# Designing a nanobody against NusB

The binder covers a largely helical face of the transcription antitermination protein NusB from Candidatus Coatesbacteria, together with an adjoining loop. This surface mixes aromatic and aliphatic side chains with charges of both signs. All structures and binding outcomes here come from computation, and none is an experimental measurement.

Target: MTRRRLARESALQMLYQAELAGADGVRESYWSTRFPHPEVVEFADRLVERYFADPERIDGLVRENLENYRLERLGHIERALLRAALAEMLEGETPARVVIDEAVEIGRDYAGEEAVAIVNAVLDRAARKLGLL

Starting nanobody: QVQLVESGGGLVQAGGSLRLSCAASGYTLRIIQVGWYRQAPGKERELVAGIQKYEGDTYYADSVKGRFTISRDNAKNTVYLQMNSLKPEDTAVYYCAAIVLFGPSDRYWGQGTQVTVSS

Folding the sequences together gives this model.
Amino acid sequence: MTRRRLARESALQMLYQAELAGADGVRESYWSTRFPHPEVVEFADRLVERYFADPERIDGLVRENLENYRLERLGHIERALLRAALAEMLEGETPARVVIDEAVEIGRDYAGEEAVAIVNAVLDRAARKLGLL
Amino acid sequence: QVQLVESGGGLVQAGGSLRLSCAASGYTLRIIQVGWYRQAPGKERELVAGIQKYEGDTYYADSVKGRFTISRDNAKNTVYLQMNSLKPEDTAVYYCAAIVLFGPSDRYWGQGTQVTVSS
């Protein structure tokens, strides 16, 4: 769905901005100059809120599934992708394979093939450990 | 980066039509939204119409609904604003702006094109 892709891209951007400039007011700042469909706002905001409800758990899943790599050394886009995708997987509404495929496609568009390889590997391993694949 | 070039402005009589174009170049894959804004002398810049990256999601200010139509030609990286039934109060400099992801600036502006509607 094109609206779901836009919502995922929006959540990704909000997580990216929150990391670089702080989380306070990120939602209001992001949406204030945009004209999104309400479904896009609802879906994107839900992903961002799920990450901030338990960032230690989600970042912990990333750390456990990184191989020879520290979370802090990931690029900002890669880290935001992993955070948003794991937040969506833990929600349980979208099949994990769909979440991973969407994250890979977004990563290809915005971060390049090297980032895609890392994102795919970490998400695949995390999904299997969670019993979602 | 992203560069935007507007064209199509001019002088037109009330009731007439104009079509504005906004041609984008550079890192256009990162554009998620293009909007047309206008600024009349002594007034703040206002969003008039917008179109999102994906089909079906457009925006129009109440003052232009039913008269203006925004559209996109992805092959040309160009966004159009068809302005019909023009009124003198539509007189302004019209700017296009692109909202982008993951850039040093979240918005890029064109230089503007003048629209003047005579009574």

Residues are numbered sequentially along each chain, without an antibody numbering scheme. Each variant is compared with the parent sequence, meaning the best design up to that point.

## 1. Positions 34 and 102

Q: What happens when the binder changes from V to W at position 34 in CDR1 and F to H at position 102 in CDR3?

A: Predicted binding is far weaker, so the parent sequence stays. The binder's V34 only grazes target F35, whereas its F102 nestles against target L12, Q13, Y16, I77 and Y110. The variant cannot be placed reliably. Histidine may be too polar for that mostly hydrophobic pocket, or tryptophan too bulky at position 34.

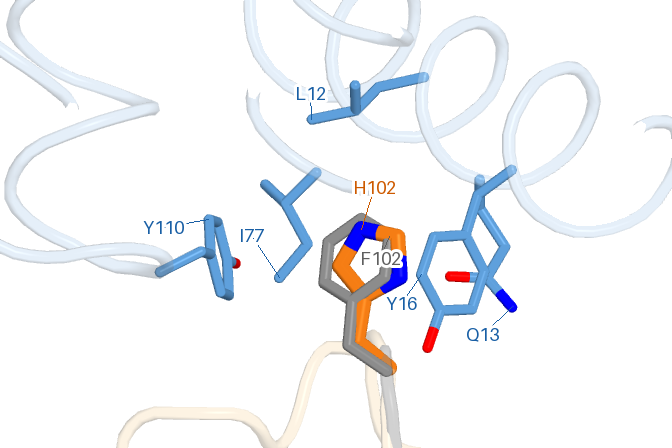
F to H at position 102, laid onto the parent's pose near L12, Q13, Y16, I77 and Y110, with the old side chain gray, the new one orange and target residues blue. Here and below, any dashes link polar atoms that lie close in one sampled model; the description keeps to bonds found in a majority of the models.

## 2. Positions 30 and 51

Q: How does the binder fare with R to M at position 30 in CDR1 and I to E at position 51 in CDR2?

A: Predicted affinity is about the same, and neither change is kept. Methionine lies against target Y110 as arginine does, suggesting that this contact needs no positive charge. Either residue at position 51 hardly reaches target F35.

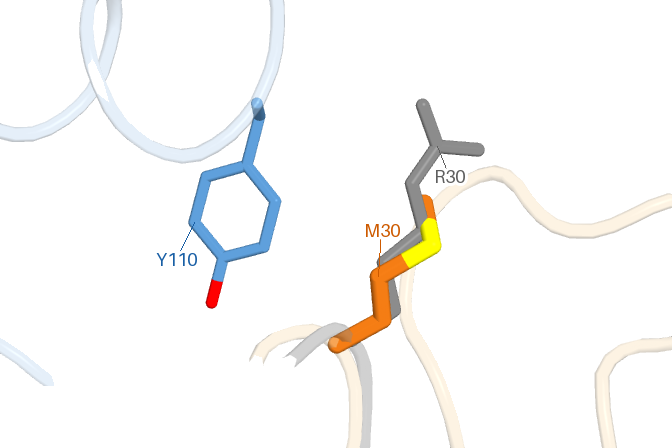
R to M at position 30, beside target Y110.

## 3. Positions 54 and 59

Q: What follows from two CDR2 changes, Y to W at position 54 and Y to F at position 59?

A: The variant is a poorer predicted binder and is dropped. In the parent sequence, Y54 rests on target T2, R5 and L6 and hydrogen-bonds to E9, while Y59 leans on target F35. No dependable pose emerges for the variant. Tryptophan may crowd its site, but the hydroxyl removed at position 59 could also matter.

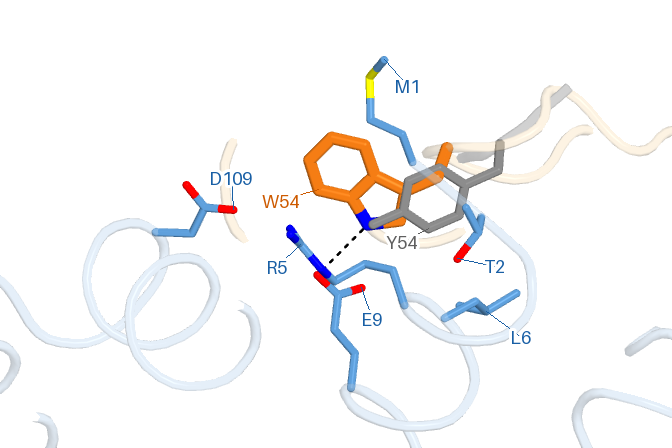
Y to W at position 54, with target T2, R5, L6 and E9.

## 4. Positions 33 and 106

Q: What is the effect of Q to E at position 33 in CDR1 with D to T at position 106 in CDR3?

A: Predicted affinity increases, and this becomes the parent sequence. The binder's Q33 lies against target R34 and F35; glutamate keeps the F35 contact and forms a salt bridge with R34. Its T106 hydrogen-bonds to target Q17 and touches Y30, where aspartate has no lasting partner. Elsewhere, the binder's F102 gains a backbone hydrogen bond to target Y16, while its Q52 loses a bond to the F35 backbone. Either change could supply the gain.

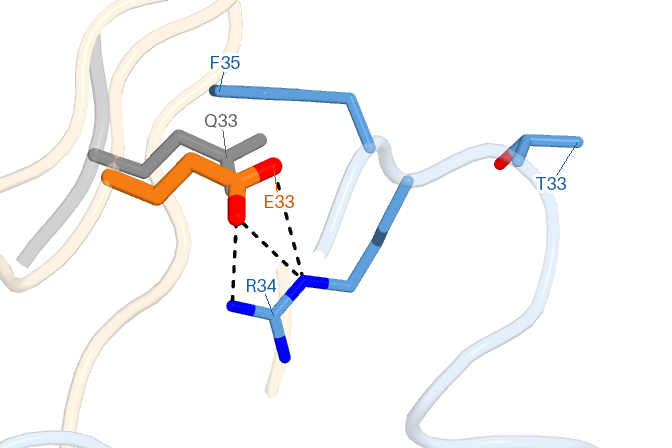
Q to E at position 33, with target T33, R34 and F35.

## 5. Position 104

Q: Is P to E at position 104 in CDR3 expected to help or hurt?

A: It is expected to help and is carried forward. Proline makes no consistent contact, and glutamate only brushes target Y16, Q17 and L20. The binder's E55 now engages target T2 and its I99 reaches Y30, while its L101 and T106 lose contacts with Q13 and Q17, respectively. These exchanges do not clearly explain the gain; removing proline may let the loop settle differently.

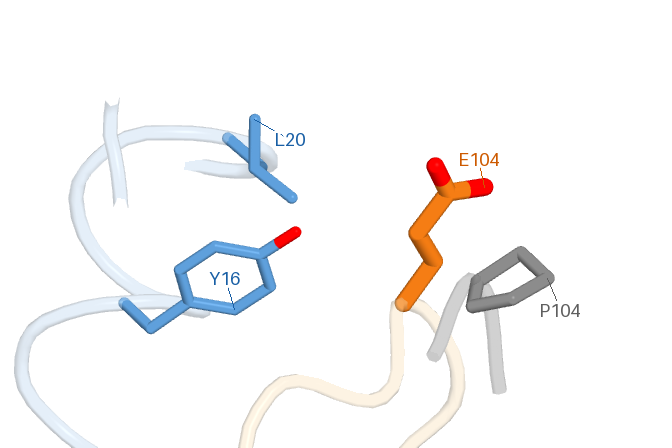
P to E at position 104, near target Y16 and L20.

## 6. Position 56

Q: What does G to I at position 56 in CDR2 do?

A: Predicted binding is stronger, giving a new parent sequence. Glycine has no side chain to offer, whereas isoleucine rests against target T2 and R3. Covering their nonpolar portions plausibly outweighs the loss of the binder's E55 contacts with T2 and its F102 backbone bond to Y16.

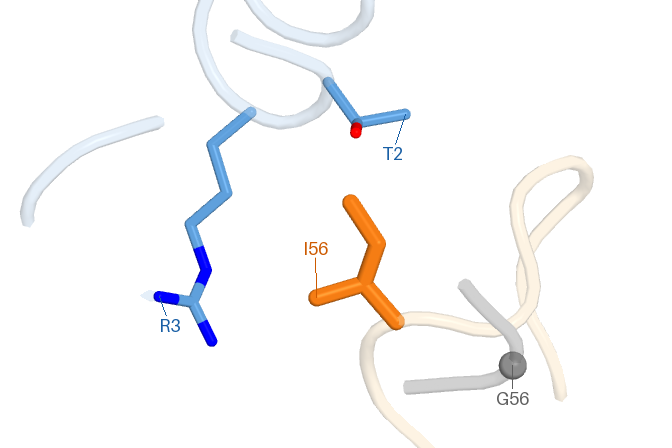
G to I at position 56, with target T2 and R3.

## 7. Position 102

Q: How does F to T at position 102 in CDR3 compare with the parent sequence?

A: It scores far below and is discarded. Phenylalanine sits among target L12, Y16, I77, L81 and Y110, with its backbone hydrogen-bonded to Q13. With threonine, the binder has no convincing placement. This single change suggests that a small, polar side chain cannot stand in for the ring in this pocket.

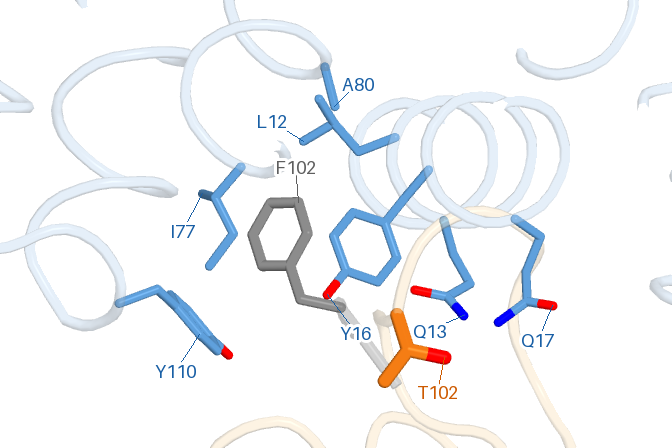
F to T at position 102, laid onto the parent's pose among target L12, Q13, Y16, I77 and Y110.

## 8. Positions 50 and 51

Q: What happens in CDR2 with G to S at position 50 and I to P at position 51?

A: Predicted affinity decreases sharply, so the parent sequence stands. Both positions lose their faint contact with target F35, and the binder shifts. Its F102 and R107 gain some contacts, but its R30 leaves target Y110, its E33 leaves F35, and its Y37 loses a bond to the T33 backbone. Proline may distort the strand, or serine may need room that only glycine leaves.

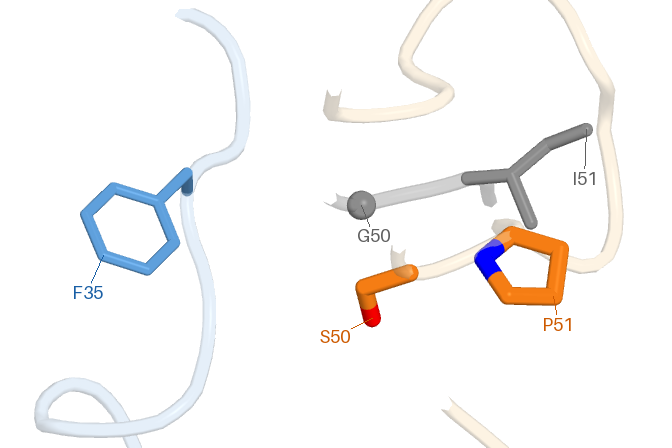
G to S at position 50 and I to P at position 51, near target F35.

## 9. Position 57

Q: Where does D to Q at position 57 in CDR2 leave the design?

A: It scores about level with the parent sequence and is not adopted. Aspartate forms a salt bridge with target R3. Glutamine instead lies against target F35 and hydrogen-bonds to its backbone, apparently an even trade.

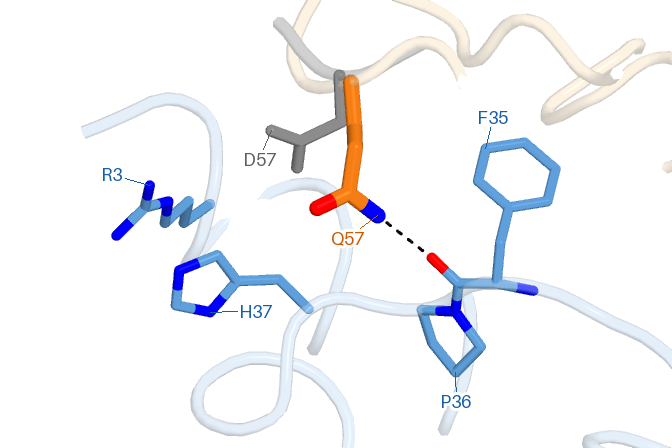
D to Q at position 57, with target R3, F35, P36 and H37.

## 10. Positions 29 and 54

Q: What comes of L to F at position 29 in CDR1 and Y to Q at position 54 in CDR2?

A: The variant is a better predicted binder and becomes the parent sequence. The binder's position 29 keeps its backbone hydrogen bond to target Y110, and the new ring adds packing against D109 and Y110. Glutamine gives up tyrosine's contacts with target R5 and E9 and scarcely meets T2, while the binder's I32 now reaches L6. The added packing may explain the gain, though neither change is tested alone. Tyrosine at position 54 is evidently dispensable here.

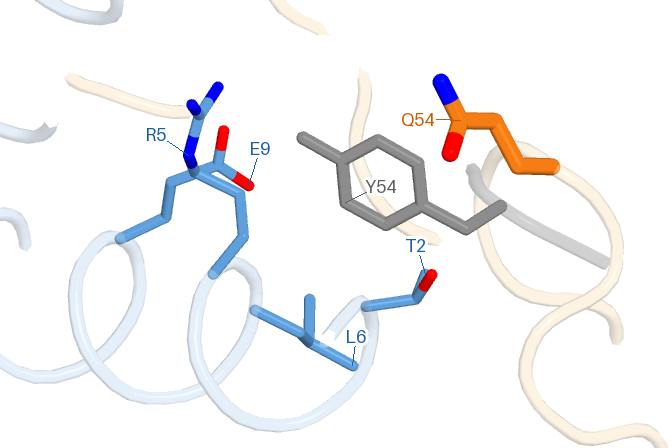
Y to Q at position 54, with target T2, R5, L6 and E9.

## 11. Position 59

Q: How does the binder respond to Y to R at position 59 in CDR2?

A: Predicted binding is much weaker, and tyrosine stays. Arginine still touches target F35, adding a bond to its backbone and a contact with P36. However, the binder's E33 and Q52 both lose F35, and its I32 moves from target L6 to E9 and Y110. The tyrosine ring may organize the packing around F35 in a way that flexible, charged arginine cannot.

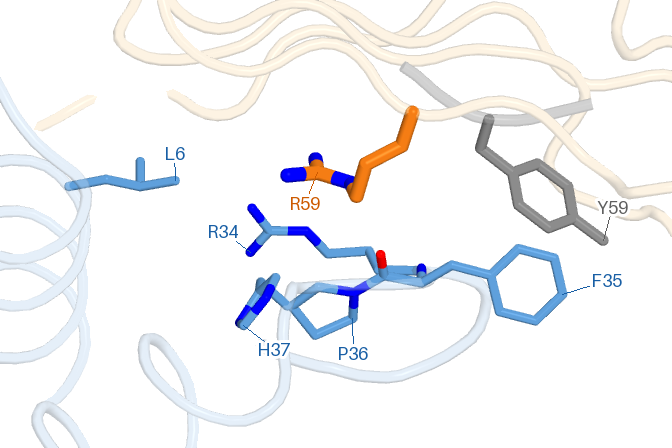
Y to R at position 59, with target L6, R34, F35 and P36.

## 12. Positions 33 and 50

Q: What results from E to H at position 33 in CDR1 with G to N at position 50 in CDR2?

A: The pair is expected to hurt badly and is set aside. Histidine removes the negative charge that pairs with target R34, and asparagine adds bulk where glycine just skims target F35. Either could be responsible, and the variant's pose is too uncertain to tell.

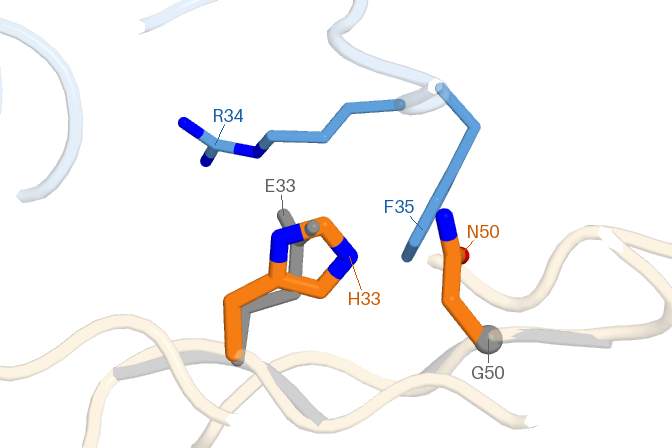
E to H at position 33 and G to N at position 50, laid onto the parent's pose near target R34 and F35.

## 13. Position 107

Q: What does R to D at position 107 in CDR3 do to predicted affinity?

A: It decreases greatly, so arginine is retained. The binder's R107 hydrogen-bonds to the backbones of target S29, Y30 and S32 and to T33, and lies against R34 despite their like charges. Aspartate holds none of these contacts, and the binder's L47 and F102 lose target R34 and L81, respectively. Backbone carbonyls need hydrogen-bond donors, which probably makes a short acid unsuitable even with R34 nearby.

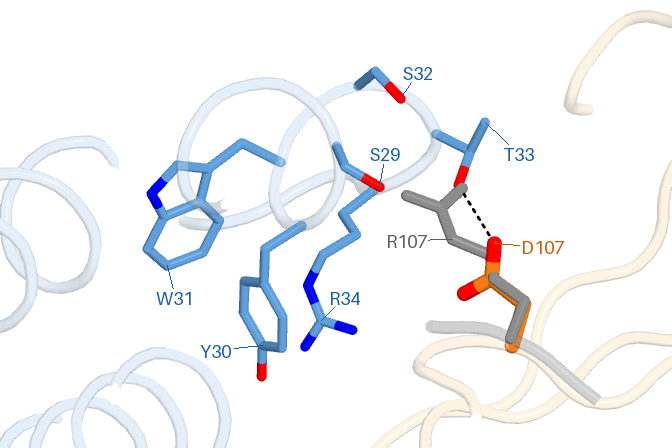
R to D at position 107, beside target S29 through R34.

## 14. Positions 58 and 107

Q: How does T to Q at position 58 in CDR2 fare together with R to T at position 107 in CDR3?

A: The variant scores far below the parent sequence and is dropped. Position 58 remains marginal to target F35, while threonine at 107 loses arginine's whole network. The binder's T106 gains contacts, but its G103 and E104 lose backbone bonds to target Q13 and Q17. Threonine's short reach at 107 is the likelier cause, though the changes come together.

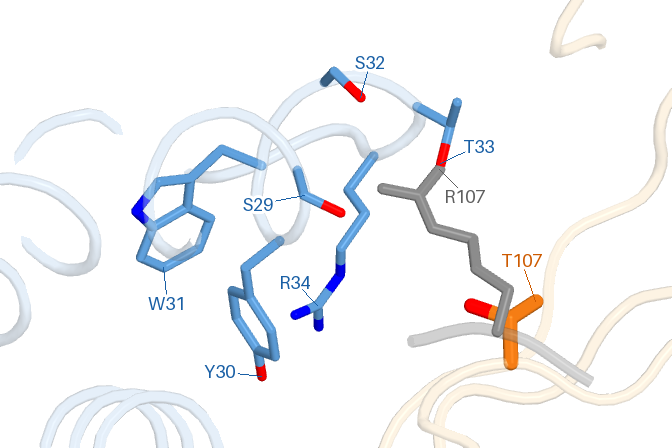
R to T at position 107, beside target S29 through R34.

## 15. Positions 56 and 107

Q: What happens with I to G at position 56 in CDR2 and R to I at position 107 in CDR3?

A: This is a much poorer predicted binder, and neither change is kept. Glycine gives up packing against target T2, R3 and L6. Isoleucine at 107 only brushes target T33, and its side chain cannot donate hydrogen bonds. Given the earlier results at each position, both losses probably contribute.

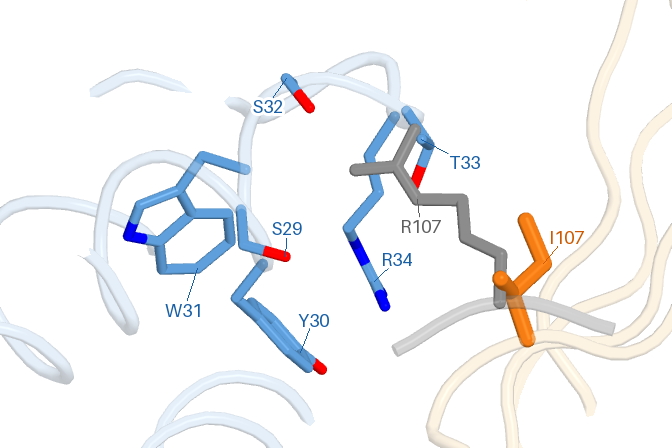
R to I at position 107, beside target S29 through R34.

## 16. Positions 105 and 107

Q: What follows from two CDR3 changes, S to E at position 105 and R to K at position 107?

A: Predicted binding is essentially unchanged, and the parent sequence stays. Position 105 remains at the fringe of target Q13 and Q17. Lysine loses the bonds to target S29 and Y30 but keeps those to the S32 backbone and T33, and still lies against R34. A long, positively charged donor seems to preserve enough of arginine's role.

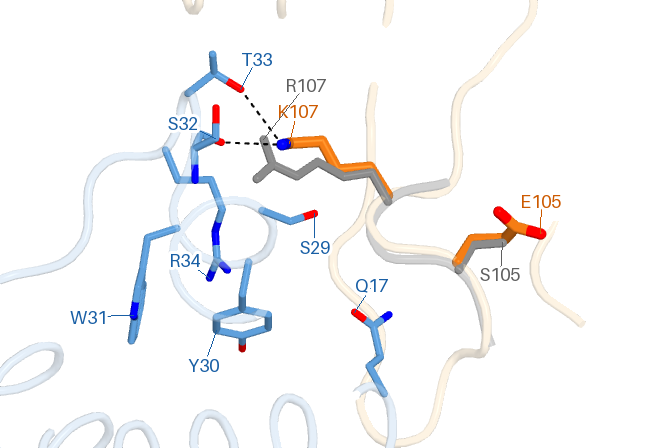
R to K at position 107 and S to E at position 105, with target Q17 and S29 through R34.

## 17. Positions 99 and 102

Q: How does CDR3 take I to E at position 99 and F to M at position 102?

A: Predicted affinity decreases steeply, and the variant is discarded. The binder's I99 lies against target Y30 and R34, and its F102 fills the pocket lined by L12, Y16, I77, L81 and Y110. No trustworthy pose is found for the variant. Glutamate may bury a charge, or methionine may fill the pocket less well than a flat ring.

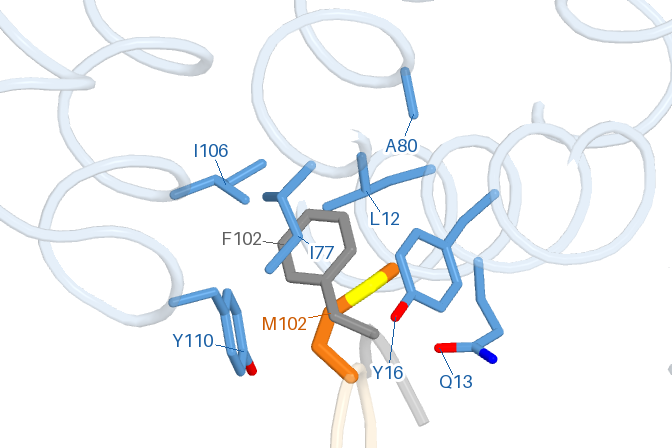
F to M at position 102, among target L12, Q13, Y16, I77 and Y110.

## 18. Positions 50 and 107

Q: What is the outcome of G to L at position 50 in CDR2 with R to K at position 107 in CDR3?

A: The variant scores far below the parent sequence, which is retained. The complex cannot be modelled with confidence. Since lysine is tolerated in variant 16, suspicion falls on leucine, which may not fit where glycine sits beside target F35.

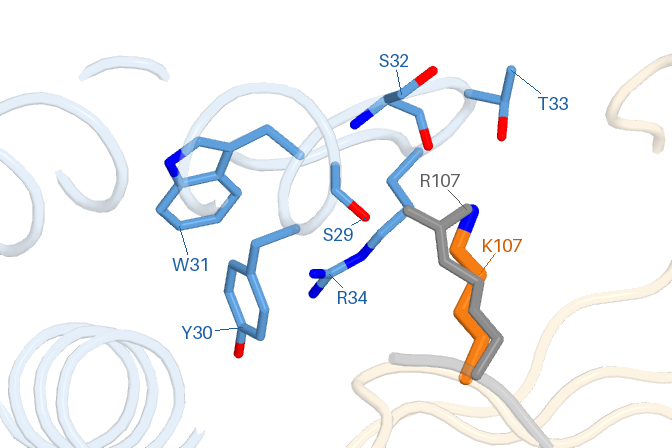
R to K at position 107, laid onto the parent's pose beside target S29 through R34.

## The resulting design

Variant 10 is the best overall, scoring far above the start with a confidently predicted interface. It carries L to F at position 29, Q to E at 33, Y to Q at 54, G to I at 56, P to E at 104 and D to T at 106.

Final nanobody: QVQLVESGGGLVQAGGSLRLSCAASGYTFRIIEVGWYRQAPGKERELVAGIQKQEIDTYYADSVKGRFTISRDNAKNTVYLQMNSLKPEDTAVYYCAAIVLFGESTRYWGQGTQVTVSS

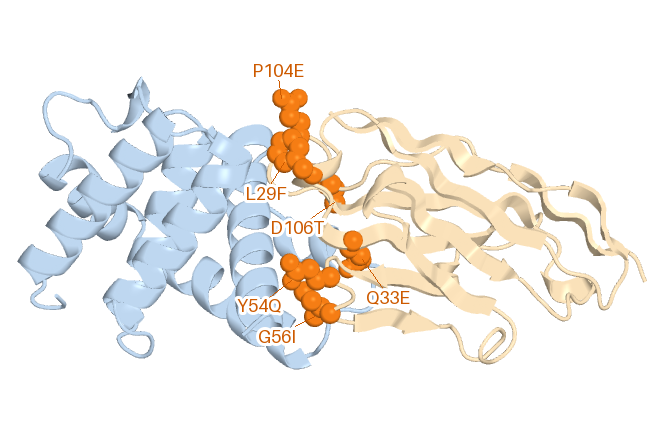
The final complex, with the target pale blue, the binder pale orange and side chains that differ from the start shown as orange spheres.

## What this target wants

The predictions favor phenylalanine at binder position 102, in the pocket formed by target L12, Y16, I77, L81 and Y110. They favor a long, positive hydrogen-bond donor at 107, arginine or lysine, for the target's S29 to T33 stretch. Tyrosine at 59 suits target F35, isoleucine at 56 covers T2, R3 and L6, and glutamate is preferred to proline at 104.

An acid at binder position 33 facing target R34, threonine at 106 and phenylalanine at 29 against Y110 are also favored, though each is introduced only in a pair. Positions 30, 57 and 105 appear more permissive.

The predictions argue against a small polar residue at 102, short or nonpolar residues at 107, and arginine at 59. Glycine at 50 is best left alone: every variant replacing it has far weaker predicted binding, although each also carries another change.